An arginine flanked by glutamates on a helix marks this site on 4-carboxymuconolactone decarboxylase from Actinomycetes. The binder is an antibody Fv, numbered sequentially along its heavy chain (HC) and light chain (LC).

Target: MSTTPDPTAEPEAFTRGTELRRAVLGARHVERSIVPGAEPTDLQRLITEFGWGTVWARPGLARRERSIATVSMLIALNRPHELRIHLRGALNNGCTPAEIREVIVHAIPYCGFPAAIDANRVFEAVLADDEHV

Starting design: VH: EVQLVQSGAEVKKPGSSVKVSCKASGGSFSDYVVSWVRQAPGQGLEWMGGILPITGTANYAQKFQGRVTITADESTSTAYMELSSLRSEDTAVYYCARADYRGGGADSWGQGTLVTVSS VL: NFMLTQPHSVSESPGKTVTISCTRSSGRISWFQIYWYQQRPGSAPTTVIYRNDQRPSGVPDRFSGSIDSSSNSASLTISGLKTEDEADYYCQSEGNSPYAMVFGGGTKLTVL

Predicted structure:
């Protein structure tokens, strides 16, 4: 006798991904992306299940180091909206402001001064935002 | 464990300069920030500036910009703070501190140097 | 720009527990590292807590630090209070410019 998955239950990867996404990026951010009571879009399901529940959940690199890698890539790609989100995530994961400033400085030889200057502006805005404590 | 030993007390006239030394021993010097903090009589702690000896890069509090110069000598493991154009309100105990690399706060303090500015 | 606010004074009896608060006026306190310094009269400050809740070697385990994100504050807690604990206590966080330090106004602890 085999068990058949409940077709109405969320996949285990979605549940795991939701928990991890909230832990790293914050519950408020996730609730803006997936409105409570509404069905997630296809994009939001893929972000949650694959991005978080499958990739971020892997044990071979800790969350803190994953945040540093993510911030570094977003600086290089010039994605300021996603950078803001993941700078908050890096702080939530225990990166200090001094460490994040070192990441931004380290980007200079690889991404150039304009990219590092832009990243620094985004970071200082993140640190100054006290209404979302 | 690092120990920070400062130069002795000084009595200065208004308009003159003072240079206080801070020698590190028993621990790392060059790759830690050395900060200077002062305390006027009956007052709290006030950050003046700091230096990272390995790069020689210094930064100063706005209040002291233009009057303070902070330097370091890696060969002697010694930092210096020079405050110019002294006024009576500069009478204080001046401390050096070694900053914790990751957190931006002191892990060691010097014994303090009293600087008295009087005619 | 931000301030760290401490009570001006606190008092408690020997053997009891005292808590000294340090409230950050802007920015999330949990994103920064809080340090606590003890200064006995006539002496230099000494570090009793670093990076929120860590004790330097030689600091008794009756000293502890904590962060409360909901009140945006840090706390220094001293249990088993001794008369030798009578001192000024300062909290400190990194400032907004390189190497900068921002200190709280200090709290005078009296042990009655």

Each mutant is ranked against the working design, the best variant so far. All structures and binding effects are computed, and only experiments could confirm them.

## Mutant 1

LC F32→Y adds a hydroxyl to a ring in CDR-L1. The starting design has no reliably modelled pose, so its contacts are unknown. Does this improve or worsen binding?

Prediction: It worsens it. The mutant's pose is also uncertain, so contacts offer no explanation.

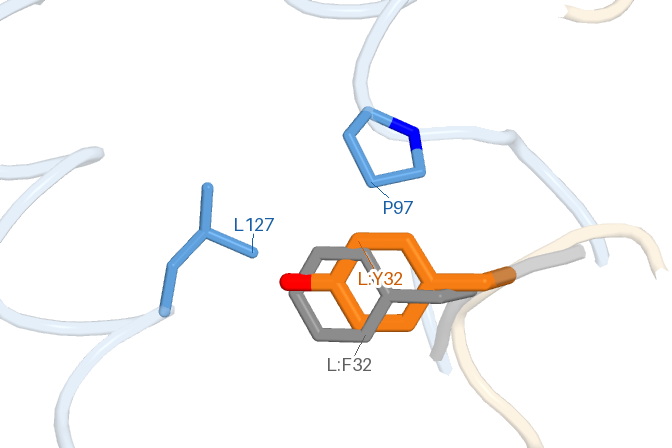
LC F32→Y, with the old side chain gray, the new one orange, and target P97 and L127 blue. The close-ups each come from a single predicted structure, whose polar contacts are dashed; the text follows the consensus of the predictions, so the two can differ.

## Mutant 2

LC W31→L trades a CDR-L1 indole for a smaller, branched side chain. How does affinity compare with the working design's?

Prediction: It falls short. The lost aromatic surface may matter, though no dependable pose shows how.

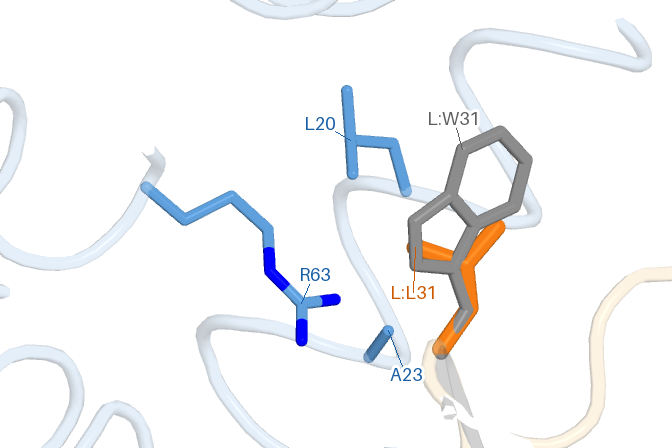
LC W31→L with target L20, A23 and R63, the old binder overlaid on the new pose.

## Mutant 3

LC W31→A cuts the same side chain to a methyl. Tighter or looser binding?

Prediction: Looser. Since leucine and alanine both lose, this position may need tryptophan's broad ring or its hydrogen-bond donor.

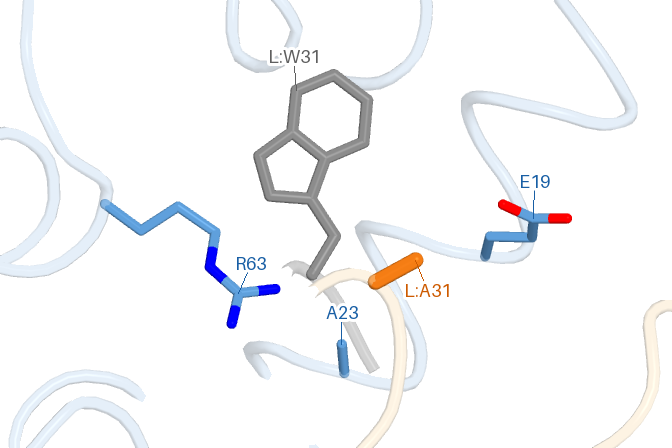
LC W31→A with target E19, A23 and R63, the old binder overlaid on the new pose.

## Mutant 4

Suppose the working design acquires HC R102→H, in CDR-H3, along with LC W31→L. Which way does binding move?

Prediction: Downward, most likely. LC W31→L already loses alone, so the histidine's effect is unclear.

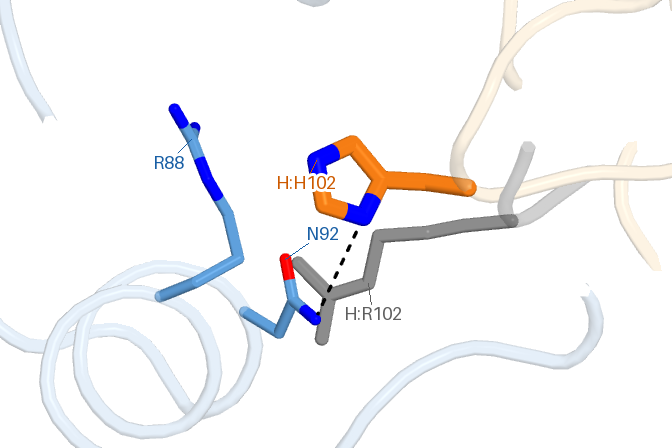
HC R102→H with target R88 and N92, the old binder overlaid on the new pose.

## Mutant 5

LC G27→R puts a long, positive side chain into CDR-L1. Would the binder hold on more firmly?

Prediction: No, less firmly. The loop may need glycine's flexibility, but the pose remains unresolved.

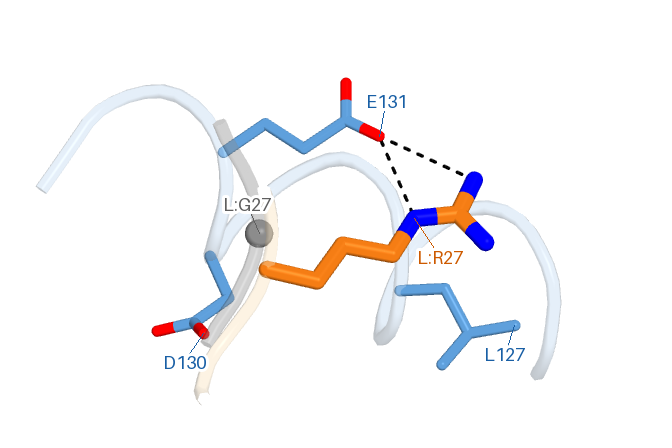
LC G27→R with target L127, D130 and E131.

## Mutant 6

LC G27→R now comes with LC E94→V, which removes a negative charge from CDR-L3. Does the pair mature affinity?

Prediction: No, it erodes affinity. The arginine is unfavorable by itself, so valine cannot be singled out.

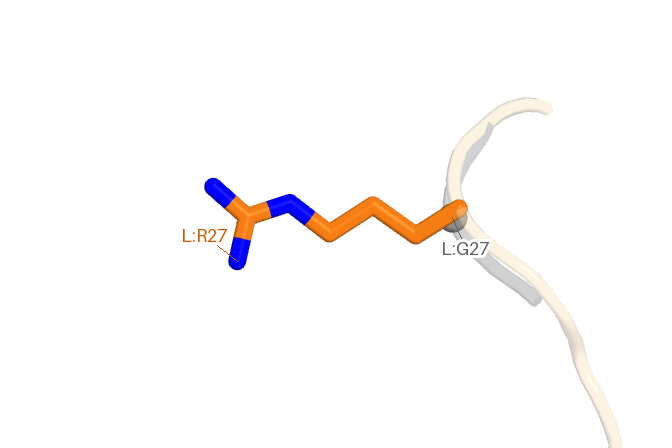
LC G27→R, the old binder overlaid on the new pose, with no target residue near enough to draw.

## Mutant 7

LC R28→G removes a positive side chain from CDR-L1. Is binding better or worse?

Prediction: Worse. Without a trustworthy pose, the cause stays open.

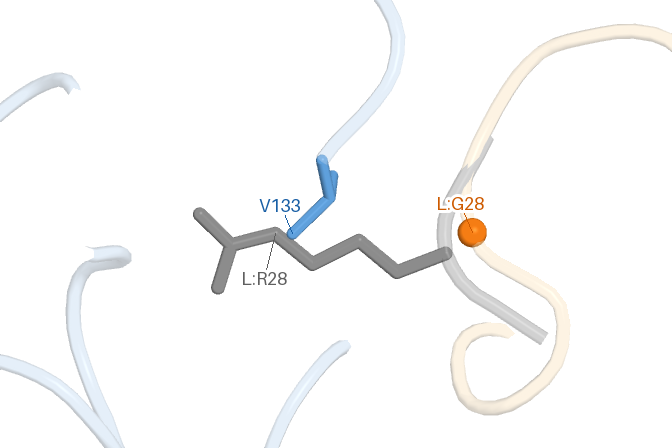
LC R28→G with target V133, the old binder overlaid on the new pose.

## Mutant 8

LC E94→R reverses a charge in CDR-L3. How does this mutant measure up in affinity?

Prediction: It trails the working design. The position may prefer an acid, though no partner can be assigned here.

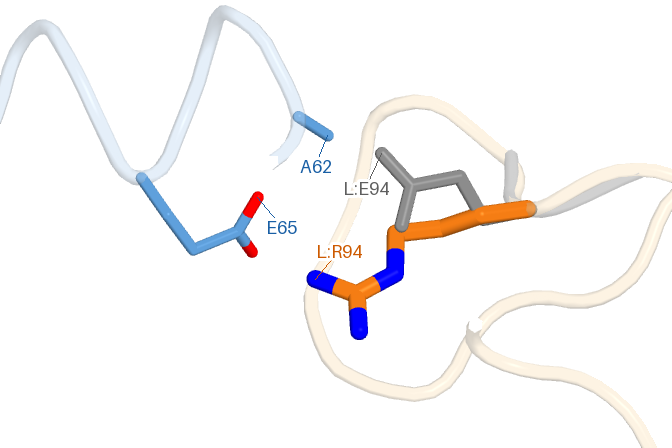
LC E94→R with target A62 and E65, the old binder overlaid on the new pose.

## Mutant 9

LC F32→M replaces a ring with a flexible chain, and LC E94→H replaces an acid with an imidazole. Tighter or looser?

Prediction: Looser. Losing the acid may again contribute, but neither mutation is isolated.

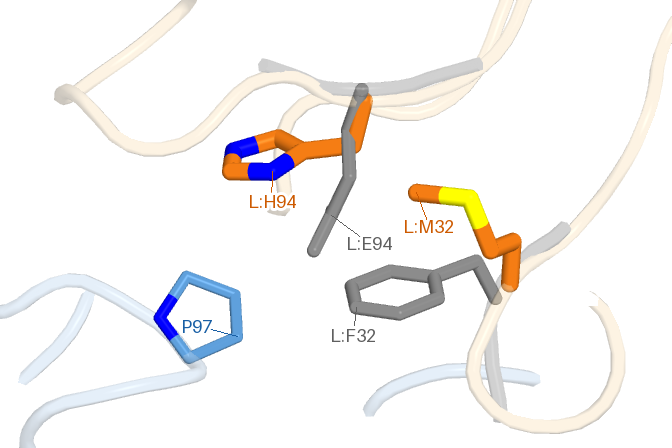
LC E94→H and LC F32→M with target P97, the old binder overlaid on the new pose.

## Mutant 10

LC S26→N exchanges a CDR-L1 hydroxyl for an amide. In which direction would binding go?

Prediction: Probably downward. The binder's placement is too uncertain to say why.

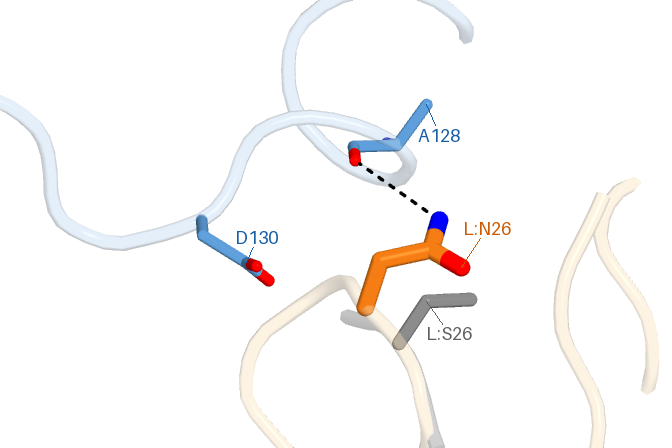
LC S26→N with target A128 and D130.

## Mutant 11

LC F32→L keeps the position hydrophobic without its ring. Is the grip firmer?

Prediction: No, it is less firm, with no reliable contacts to explain it. The working design is still the starting sequence.

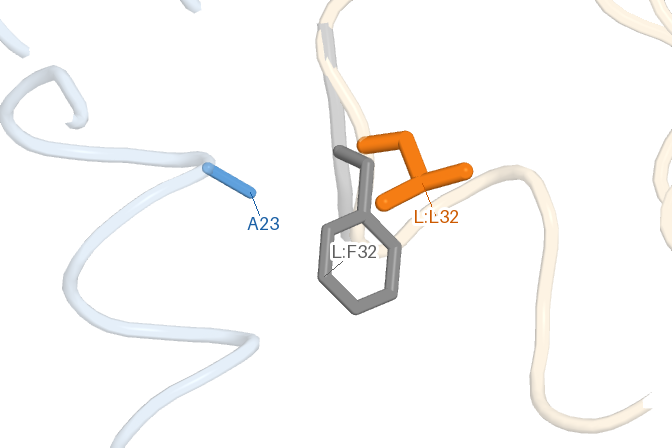
LC F32→L with target A23, the old binder overlaid on the new pose.

## Mutant 12

HC G104→Y puts a ring in place of a CDR-H3 glycine whose contacts are unknown. Would this count as affinity maturation?

Prediction: Yes, it matures affinity. The model now settles on a pose, with HC Y104 resting against target A98. Covering that methyl with a flat ring plausibly helps anchor the loop. The mutation is carried forward.

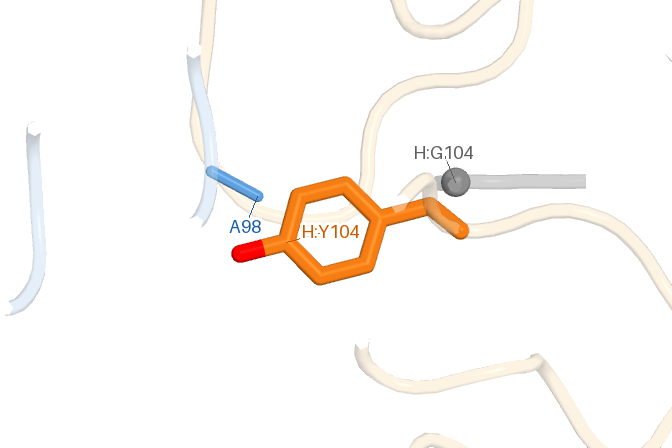
HC G104→Y with target A98.

## Mutant 13

LC P98→F replaces a CDR-L3 proline that makes no consistent target contact. Does it help or harm binding?

Prediction: It helps. LC F98 lies against target R101 and V105, probably because its ring suits both arginine's long side chain and valine's methyls. HC R102 also gains contact with target E99, and LC E94 with target A98, while LC F32 leaves target L127. This becomes the working design.

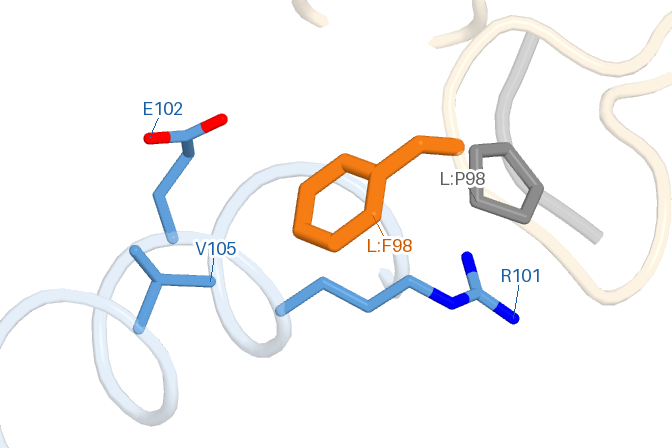
LC P98→F with target R101, E102 and V105.

## Mutant 14

HC G103→D comes with LC F32→L. The CDR-H3 glycine has no stable partner, while the phenylalanine sits against target P97. How does the pair compare in affinity?

Prediction: It outperforms the working design. HC D103 only grazes target T96 and A98, and LC L32 just brushes target P97. The LC G95 backbone gains a hydrogen bond to target R101. HC R102 loses its salt bridge to target E99 but escapes the like charge of target R64, and LC W31 loses contact with target L127.

A repositioned interface may explain the gain. LC F32→L loses in the starting background, but neither mutation is isolated in this one, so neither earns sole credit. Both are kept.

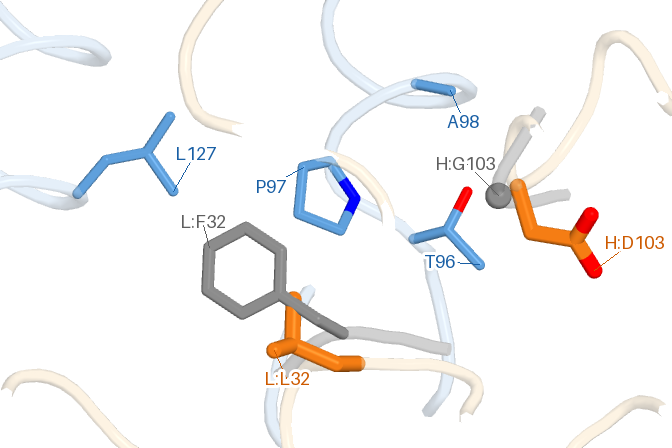
LC F32→L and HC G103→D with target T96, P97, A98 and L127.

## Mutant 15

LC G27→E and LC G95→Y replace two glycines. The first lightly touches target D129, D130 and H132, and the second makes a backbone hydrogen bond to target R101. Tighter or looser?

Prediction: Far looser. LC E27 meets target L127, but LC Y95 finds no lasting contact, and the backbone bonds from LC positions 95 and 96 to target R101 both disappear. Tyrosine's bulk may distort CDR-L3, although either mutation could contribute. Neither is kept.

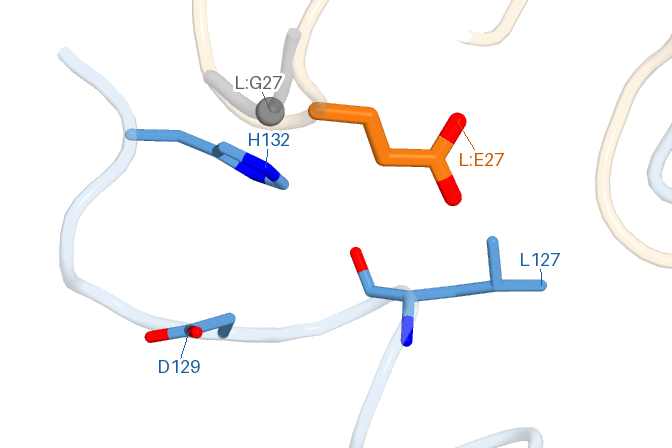
LC G27→E with target L127, D129 and H132.

## Mutant 16

LC E94→N substitutes a shorter, neutral amide. The glutamate lies against target P97 and A98, hydrogen-bonds to the A98 backbone and forms a salt bridge with target R101. Which way would binding move?

Prediction: Sharply downward. LC N94 merely skims target P97. LC G95 also loses its bond to target R101, and LC F98 its contact with target V105. Glutamate's reach and charge probably hold the loop in place, consistent with the losses in mutants carrying valine, arginine or histidine here. The glutamate stays.

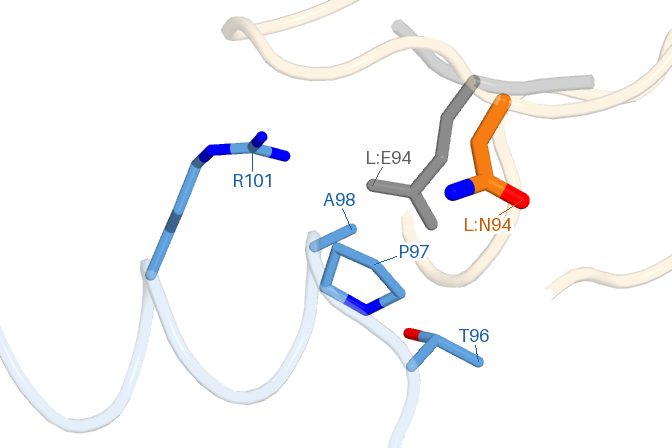
LC E94→N with target T96, P97, A98 and R101.

## Mutant 17

LC N96→D adds a negative charge to a CDR-L3 residue whose backbone hydrogen-bonds to target R101. Would the binder hold more firmly?

Prediction: No, less firmly. The backbone bond survives and LC R28 gains contact with target H132, so the contacts do not explain the loss. The asparagine stays.

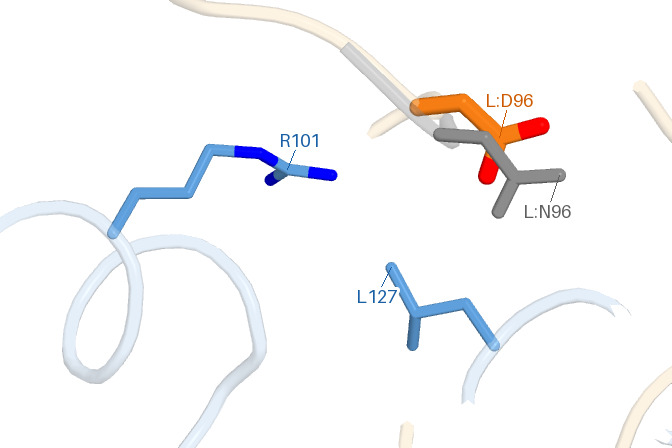
LC N96→D with target R101 and L127.

## The final design

Mutant 14 is the best overall, carrying HC G103→D, HC G104→Y, LC F32→L and LC P98→F. Its predicted binding is far better than the starting design's, and its interface is modelled with moderate confidence.

Final design: VH: EVQLVQSGAEVKKPGSSVKVSCKASGGSFSDYVVSWVRQAPGQGLEWMGGILPITGTANYAQKFQGRVTITADESTSTAYMELSSLRSEDTAVYYCARADYRDYGADSWGQGTLVTVSS VL: NFMLTQPHSVSESPGKTVTISCTRSSGRISWLQIYWYQQRPGSAPTTVIYRNDQRPSGVPDRFSGSIDSSSNSASLTISGLKTEDEADYYCQSEGNSFYAMVFGGGTKLTVL

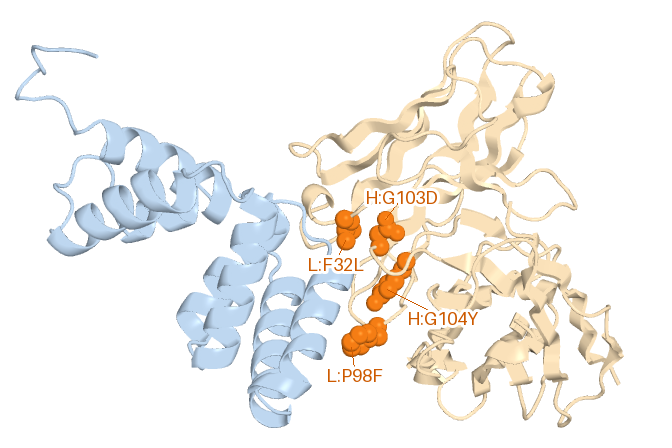
The final complex, with the target pale blue, the binder pale orange and side chains that differ from the start as orange spheres.

The predictions favor a binder that surrounds target R101 with CDR-L3: glutamate at LC 94 for the salt bridge, glycine and asparagine at LC 95 and 96 for backbone hydrogen bonds, and an aromatic ring at LC 98 that also covers target V105. In CDR-H3, they favor tyrosine at HC 104 against target A98, alongside HC R102, which makes a backbone hydrogen bond with target T96 and contacts E99. Tryptophan suits LC 31, where it spans target R88, L91 and V126 and hydrogen-bonds to N92.

They disfavor shrinking LC W31, replacing LC E94, putting large side chains at the glycines LC 27 and 95 (the latter tested only in a pair), and adding an acid at LC 96. Charge alone is an incomplete guide: LC R28 ends up near the like charge of target R88, yet changing it to glycine in the starting design lowers predicted binding.